This site on SpoIIAA-like, a protein from Flavobacteriaceae, posed a mixed chemical problem. Greasy side chains on its helices lay beside charges of both signs and a loop with exposed backbone, so a partner had to cover the oily surface without stranding the polar groups around it.

Target sequence: MNKENAIKEYNLEVGKVTFYDNYLIIEVAEGVSFDYQKAKELSRLTNLHFEGRPFGYISHRINSYSIEATDYTKIKEVFPNLEAFAVVVFNRVQESSVRIENMFFEDGIMTFDDLITAEAWIREQLS

Starting binder, 63 residues: QQRFSLLEFLKSNSKAQELYQRLQNAFFNPDDDDDDEPDYIEDLVDEFFDYLFDHGFDGFFFQ

This is the structural model for those sequences.
Amino acid sequence: MNKENAIKEYNLEVGKVTFYDNYLIIEVAEGVSFDYQKAKELSRLTNLHFEGRPFGYISHRINSYSIEATDYTKIKEVFPNLEAFAVVVFNRVQESSVRIENMFFEDGIMTFDDLITAEAWIREQLS
Amino acid sequence: QQRFSLLEFLKSNSKAQELYQRLQNAFFNPDDDDDDEPDYIEDLVDEFFDYLFDHGFDGFFFQ
């Protein structure tokens, strides 16, 4: 669907990360504890691919994993050039989790039901 | 600045910590077959938000 225009795809221990010109899609693997340290490791790839340019981040939550919501207070330290953050959710529990995560993220997390609408929104924010 | 105040409140207030921990524990168990679990979790989120609102953290809620 969106894979034809992907620049690079990584299959990391934390999950699959696909880079486009000015945004990424991450699909965190089942059972992962996604924390500040893992986000710092991901930031090395974002620095490589975006080279300091503004970028968008889509969390495509197709698997169950844990995240420490209070770590969002560190998001600007980890991703200083992040401009838009979207989450694609698939159930009510994930929606509830994002409501909590959003309390610790100053710029706001936008939720979507599918990748197509999330990608459209991201492109609009970055244009 | 407000996020740091919320983080500090969460660290120092036992009721806020308890509610937060109950939410995080519930999020960690996504395979629960209980049909009522999403409702329970939504009620717990609302309880947490109400508690924070009552303690002056009303600037974190979007429309």
């Amino acid at each position: 669907m969106n894979k034809e225009n992907a620049i690079k795809e990584y299959n990391l221990e934390v999950g699959k990360v696909t880079f486009y010109d000015n945004y990424l899609i991450i699909e965190v693997a089942e059972g992962v504890s996604f924390d500040y340290q893992k986000a710092k490791e991901l930031s090395r790839l974002t620095n490589l691919h975006f080279e300091g340019r503004p970028f968008g981040y889509i969390s495509h939550r197709i698997n169950s994993y844990s995240i420490e919501a209070t770590d969002y207070t560190k998001i600007k330290e980890v991703f200083p050039n992040l401009e838009a953050f979207a989450v694609v959710v698939f159930n009510r529990v994930q929606e509830s989790s994002v409501r909590i995560e959003n309390m610790f993220f100053e710029d706001g997390i936008m939720t979507f039901d599918d990748l197509i609408t999330a990608e459209a929104w991201i492109r609009e924010q970055l244009s | 600045q407000q996020r740091f105040s919320l983080l500090e409140f969460l660290k120092s207030n036992s009721k806020a910590q308890e509610l937060y921990q109950r939410l995080q524990n519930a999020f960690f168990n996504p395979d629960d077959d209980d049909d009522d679990e999403p409702d329970y979790i939504e009620d717990l989120v609302d309880e947490f938000f109400d508690y924070l609102f009552d303690h002056g953290f009303d600037g974190f809620f979007f429309q």

All structures and binding outcomes here were computed, not measured. Residues numbered 65 and above belong to the target, and all others to the binder.

In the starting model, the binder's first helix covered the target's Met103 and Phe104. The second ran along the loop from Ser66 to Glu68, and the third reached Val93 and Ile100 while pairing acids with Arg92 and Arg99. This design was the first lead.

## Design 1: Q1P and I41L

Were the binder to take on Q1P and I41L, the predicted result would be a loss of binding. Position 1 had no lasting contact either way. Leu41 kept isoleucine's contact with the target's Val93 and added Ser96, but Pro38 and Asp39 let go of Arg92, and Val45 left Ile100. Moving the side chain's branch point may have unsettled the third helix.

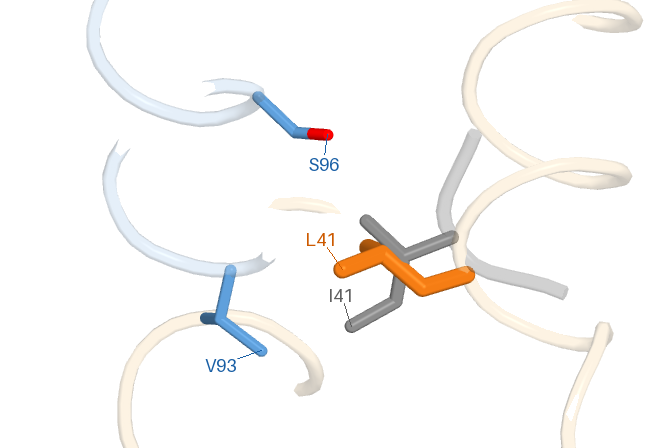
I41L beside the target's Val93 and Ser96, with the old side chain gray, the new one orange and target residues blue. The close-ups each come from a single predicted structure, whose polar contacts are dashed; the text goes by what most predictions agree on, which may be fewer bonds.

## Design 2: Q2S and L7K

The Q2S and L7K variant was expected to bind about as well as the current lead. Position 2 stayed off the target. Leu7 had simply rested against Thr70, whereas Lys7 also hydrogen-bonded to Thr73 and the Thr70 backbone. Its charge sat near the target's Lys74, perhaps offsetting those bonds. Neither mutation was kept.

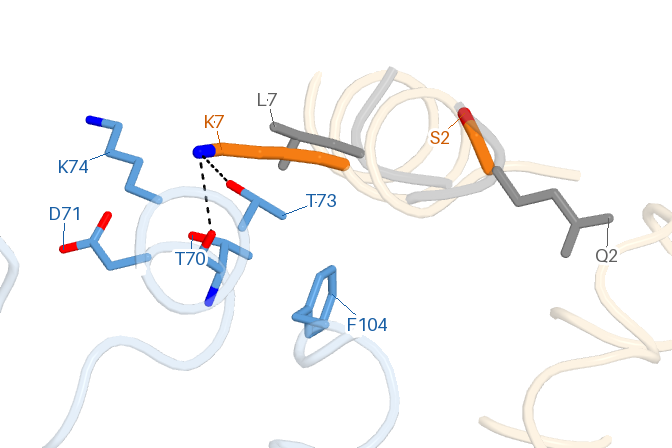
L7K and Q2S, with the target's Thr70, Asp71, Thr73, Lys74 and Phe104.

## Design 3: L7K and P38L

Combining L7K with P38L gave poorer predicted binding. Lys7 made the same bonds as before, and Leu38 touched the target's Arg92 as proline had. However, Val45 lost Ile100, and Asp46 lost its salt bridge to Arg99. Proline suits the start of a helix, so its removal was the likelier culprit.

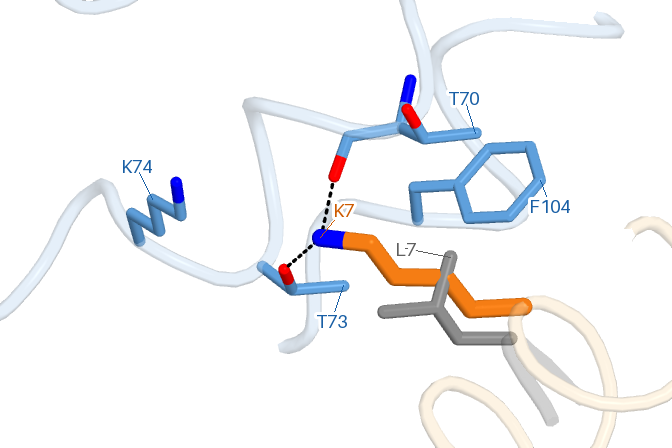
L7K among the target's Thr70, Thr73, Lys74 and Phe104.

## Design 4: F27L and E42K

With F27L and E42K, the complex was predicted to form less readily. Leu27 retained the target's Ser96 and Ser97 but lacked phenylalanine's contact with Ile100. Lys42 gave up glutamate's salt bridge to Arg92 and found no replacement. Reversing a charge opposite arginine plausibly hurt, though the two effects were not separated.

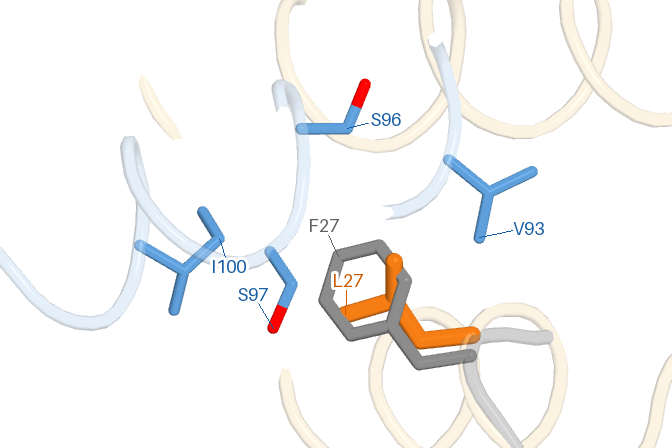
F27L with the target's Val93, Ser96, Ser97 and Ile100.

## Design 5: L7K and F28N

As far as predicted binding went, L7K with F28N was beneficial. Lys7 again bonded to the target's Thr70 and Thr73. Asn28 preserved phenylalanine's contact with Ser66 and added a hydrogen bond to the Ile67 backbone, a natural job for a small amide. Since L7K had brought no gain in its earlier pairings, F28N probably mattered. Both entered the current lead.

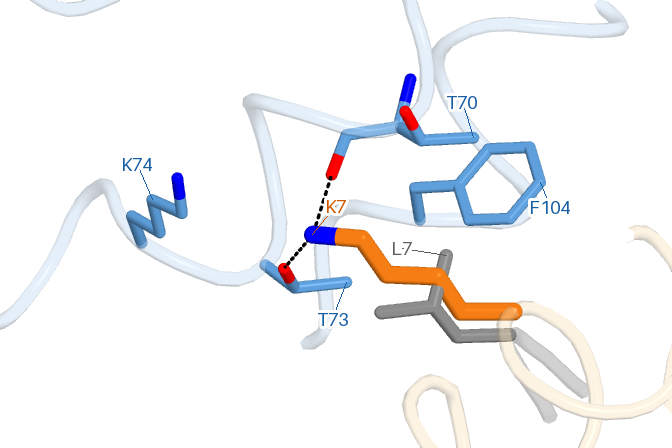
L7K near the target's Thr70, Thr73, Lys74 and Phe104.

## Design 6: R3T and K7T

The computed outcome for R3T and K7T, against the current lead, was a wash. Arg3 had touched the target's Met103, Phe104 and Glu106, but Thr3 held none of them. Thr7 only grazed the surface, giving up lysine's hydrogen bonds but also its repulsion from Lys74. Those long side chains were apparently dispensable together. The lead stood.

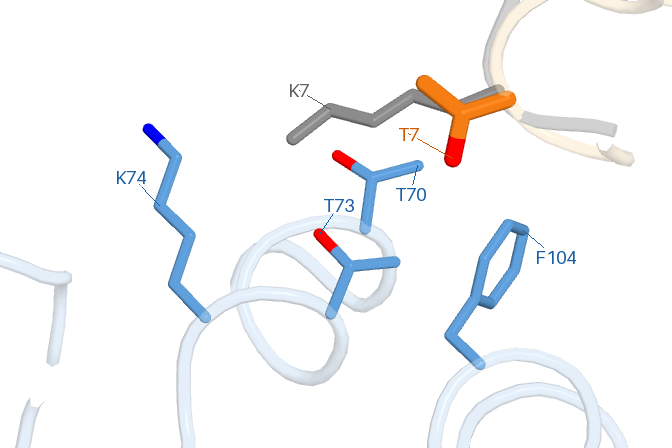
K7T with the target's Thr70, Thr73, Lys74 and Phe104.

## Design 7: L6I and P38R

Adopting L6I and P38R meant a large predicted loss of binding. Ile6 met the target's Met103 and Phe104 just as leucine had. Arg38, however, lost proline's contact with Val93 and put a positive charge beside Arg92. The Asp39–Arg92 and Asp46–Arg99 salt bridges both disappeared, suggesting that repulsion had disturbed the third helix.

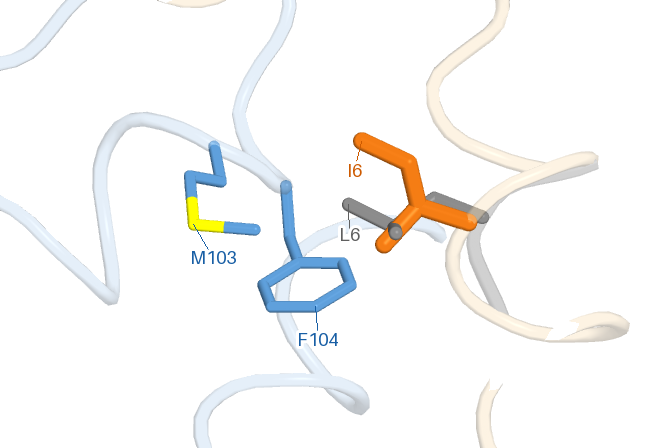
L6I against the target's Met103 and Phe104.

## Design 8: R3A and F27I

The R3A and F27I variant was expected to bind more tightly than the current lead. Ala3 gave up the target's Met103 but stayed against Phe104 and Glu106, bonding to the latter through its own backbone. Ile27 kept only Ser97, shedding Ser96 and Ile100, while Gln24 gained a bond to the Ala69 backbone. Smaller side chains may have let the helices settle, even though the Asp46–Arg99 bridge was lost. Both mutations were carried forward.

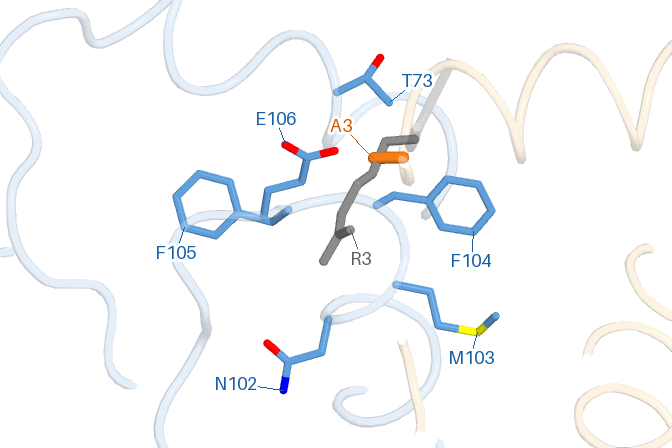
R3A with the target's Thr73 and the stretch from Asn102 to Glu106.

## Design 9: A3D and N28H

A3D together with N28H showed poorer binding in the model. His28 reproduced asparagine's contacts with the target's Ser66 and Ile67. Asp3 merely brushed the surface and lost alanine's bond to Glu106, while Lys7 and Gln24 each lost a bond to target backbone. An acid so close to Glu106 was probably unwelcome.

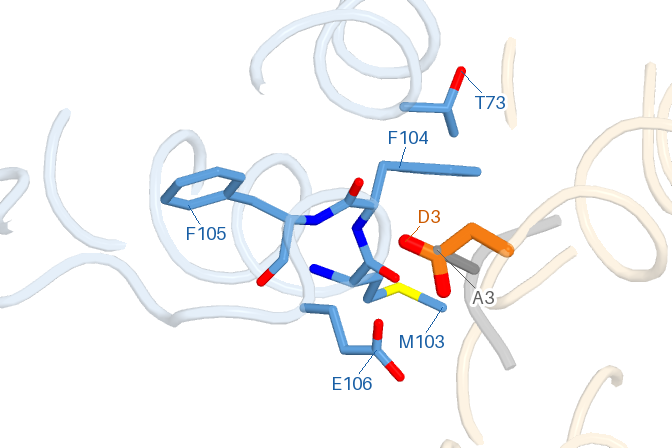
A3D with the target's Thr73, Met103, Phe104, Phe105 and Glu106.

## Design 10: Q24D and I41V

After Q24D and I41V, the complex was predicted to form far less readily. Gln24 had bonded to the target's Ala69 backbone, and Ile41 had covered Val93. The variant could not be placed reliably, so its contacts were unknown. Both replacements were shorter, and aspartate lacks glutamine's hydrogen-bond donor and would bring negative charge near Glu68, but these explanations remained guesses.

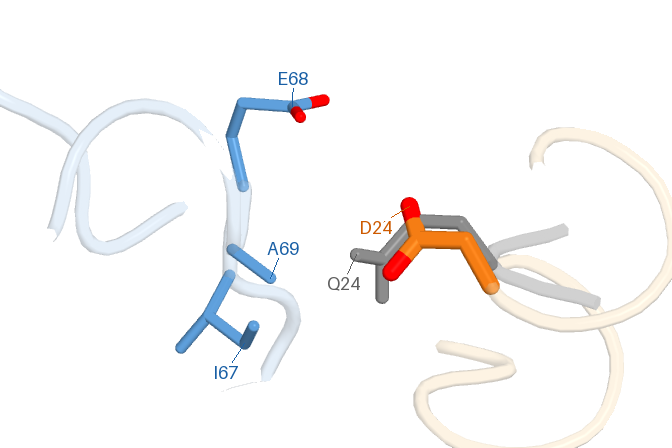
Q24D, with the variant laid onto the earlier pose, beside the target's Ile67, Glu68 and Ala69.

## Design 11: D32V and D35E

For predicted binding, D32V with D35E was beneficial. Both sat in the binder's acidic loop, and neither position held the target before or after. Nearby Pro30 gained a contact with the target's Val93. The loop may have shifted, but the contacts did little to explain the gain. This became the current lead.

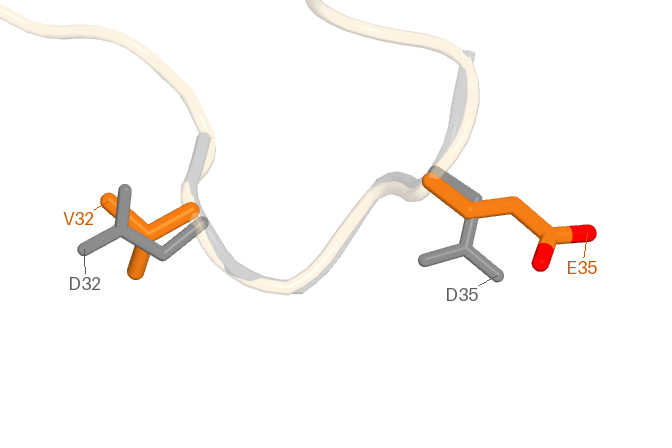
D32V and D35E, with no target residue close enough to draw.

## Design 12: I41Y and V45F

The modelled outcome for I41Y and V45F was a heavy loss. Tyr41 still met the target's Val93, and Phe45 added Arg99 to valine's contact with Ile100. Yet Asp39 and Glu42 both lost their salt bridges to Arg92, with Glu42 switching to Arg99. The bulky rings seemed to have pushed the third helix out of position.

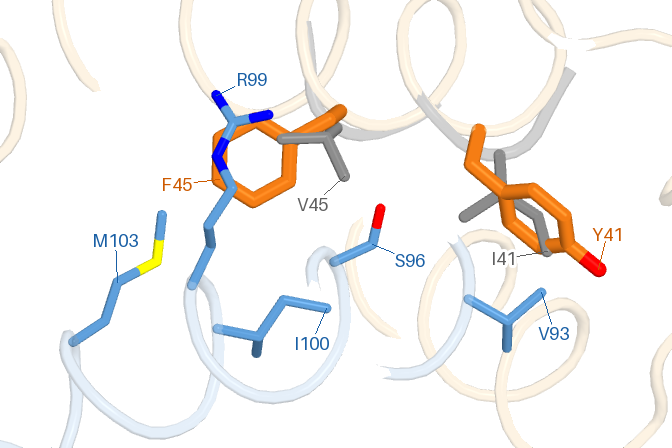
V45F and I41Y with the target's Val93, Ser96, Arg99, Ile100 and Met103.

## Design 13: Q2I and E42P

Introducing Q2I and E42P resulted in a steep predicted drop in binding. Ile2 kept the backbone bond that Gln2 had made to the target's Glu106. Pro42 lost glutamate's salt bridge and scarcely reached Arg92, which also parted from Pro38 and Asp39. Proline inside a helix interrupts its backbone hydrogen bonding, which probably compounded the missing charge.

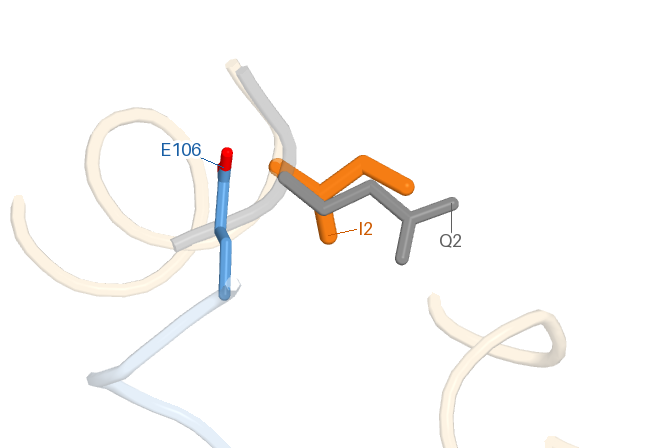
Q2I beside the target's Glu106.

## Design 14: K7R and L10H

The K7R and L10H variant was expected to bind less tightly than the current lead. Arg7 abandoned the target's Thr70 and Thr73 for a salt bridge with Glu106, and polar His10 lost leucine's contact with Phe104. Phe9 moved onto Thr70 and Phe104, while Gln2 and Ala3 lost their bonds to Glu106. The first helix had apparently turned to a less favorable fit.

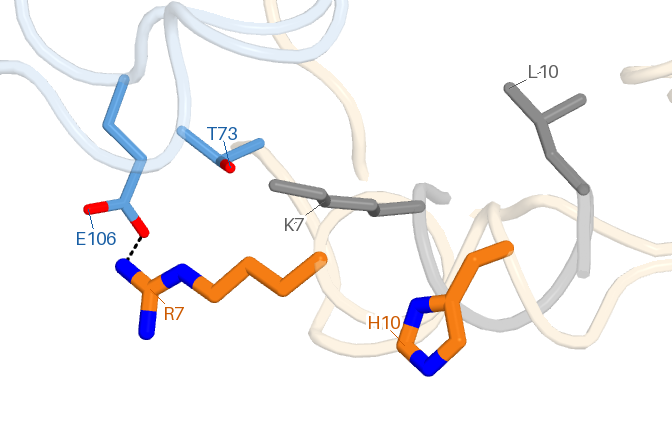
K7R and L10H, with the old binder laid onto the new pose, near the target's Thr73 and Glu106.

## Design 15: F4S and I27A

F4S with I27A showed much poorer computed binding. Phe4 had leaned on the target's Thr73, which Ser4 only skimmed. Ala27 still touched Ser97, but Phe49 lost Ile100. Removing so much hydrophobic bulk may have loosened the interface or the binder's own core, and neither mutation could be singled out.

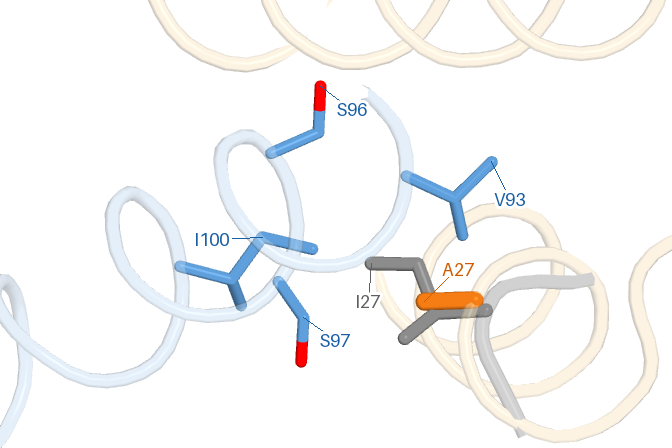
I27A with the target's Val93, Ser96, Ser97 and Ile100.

## Design 16: L10M and P38V

With L10M and P38V, the complex was modelled to form less readily. Met10 kept leucine's contact with the target's Phe104, and Val38 added Val93 to proline's contact with Arg92. Farther away, Tyr20 lost Phe104, and Gln24 lost Ile67 and Ala69. Local gains seemed to come at the second helix's expense.

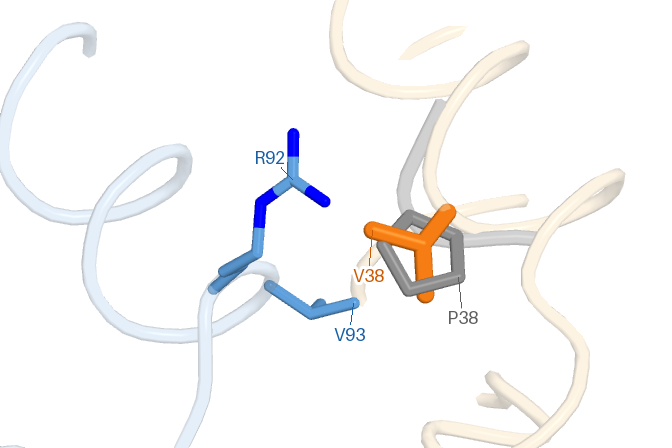
P38V beside the target's Arg92 and Val93.

## What the target wants

Design 11 was the best overall, carrying R3A, L7K, F27I, F28N, D32V and D35E. Its interface was modelled with confidence, and its predicted binding was far better than the starting design's.

Final binder: QQAFSLKEFLKSNSKAQELYQRLQNAINNPDVDDEDEPDYIEDLVDEFFDYLFDHGFDGFFFQ

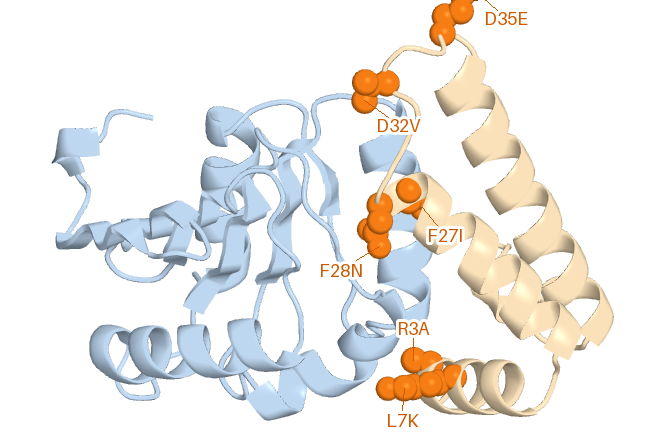
The final complex, with the target pale blue, the binder pale orange and side chains that differ from the start as orange spheres.

Mutations always came in pairs, so preferences at single positions remained inferences. The predictions favored hydrophobic cover for the target's Val93, Ile100, Met103 and Phe104, supplied by the binder's Leu6, Leu10, Leu23, Ile41, Val45, Phe49 and Leu52. Along the target's Ser66 to Thr70, they favored side chains able to bond to backbone: Tyr20, Gln24 and Asn28. Opposite Arg92, they favored the acids Asp39 and Glu42, preceded by Pro38. A small residue suited position 3 and isoleucine suited position 27, while lysine at 7 appeared optional.

Every design that replaced Pro38, Ile41 or Glu42 was predicted to bind worse. The predictions also argued against positive charge near Arg92, an acid near Glu106, proline within the third helix, aromatic rings at 41 and 45 together, and shrinking positions 4 and 27 at once.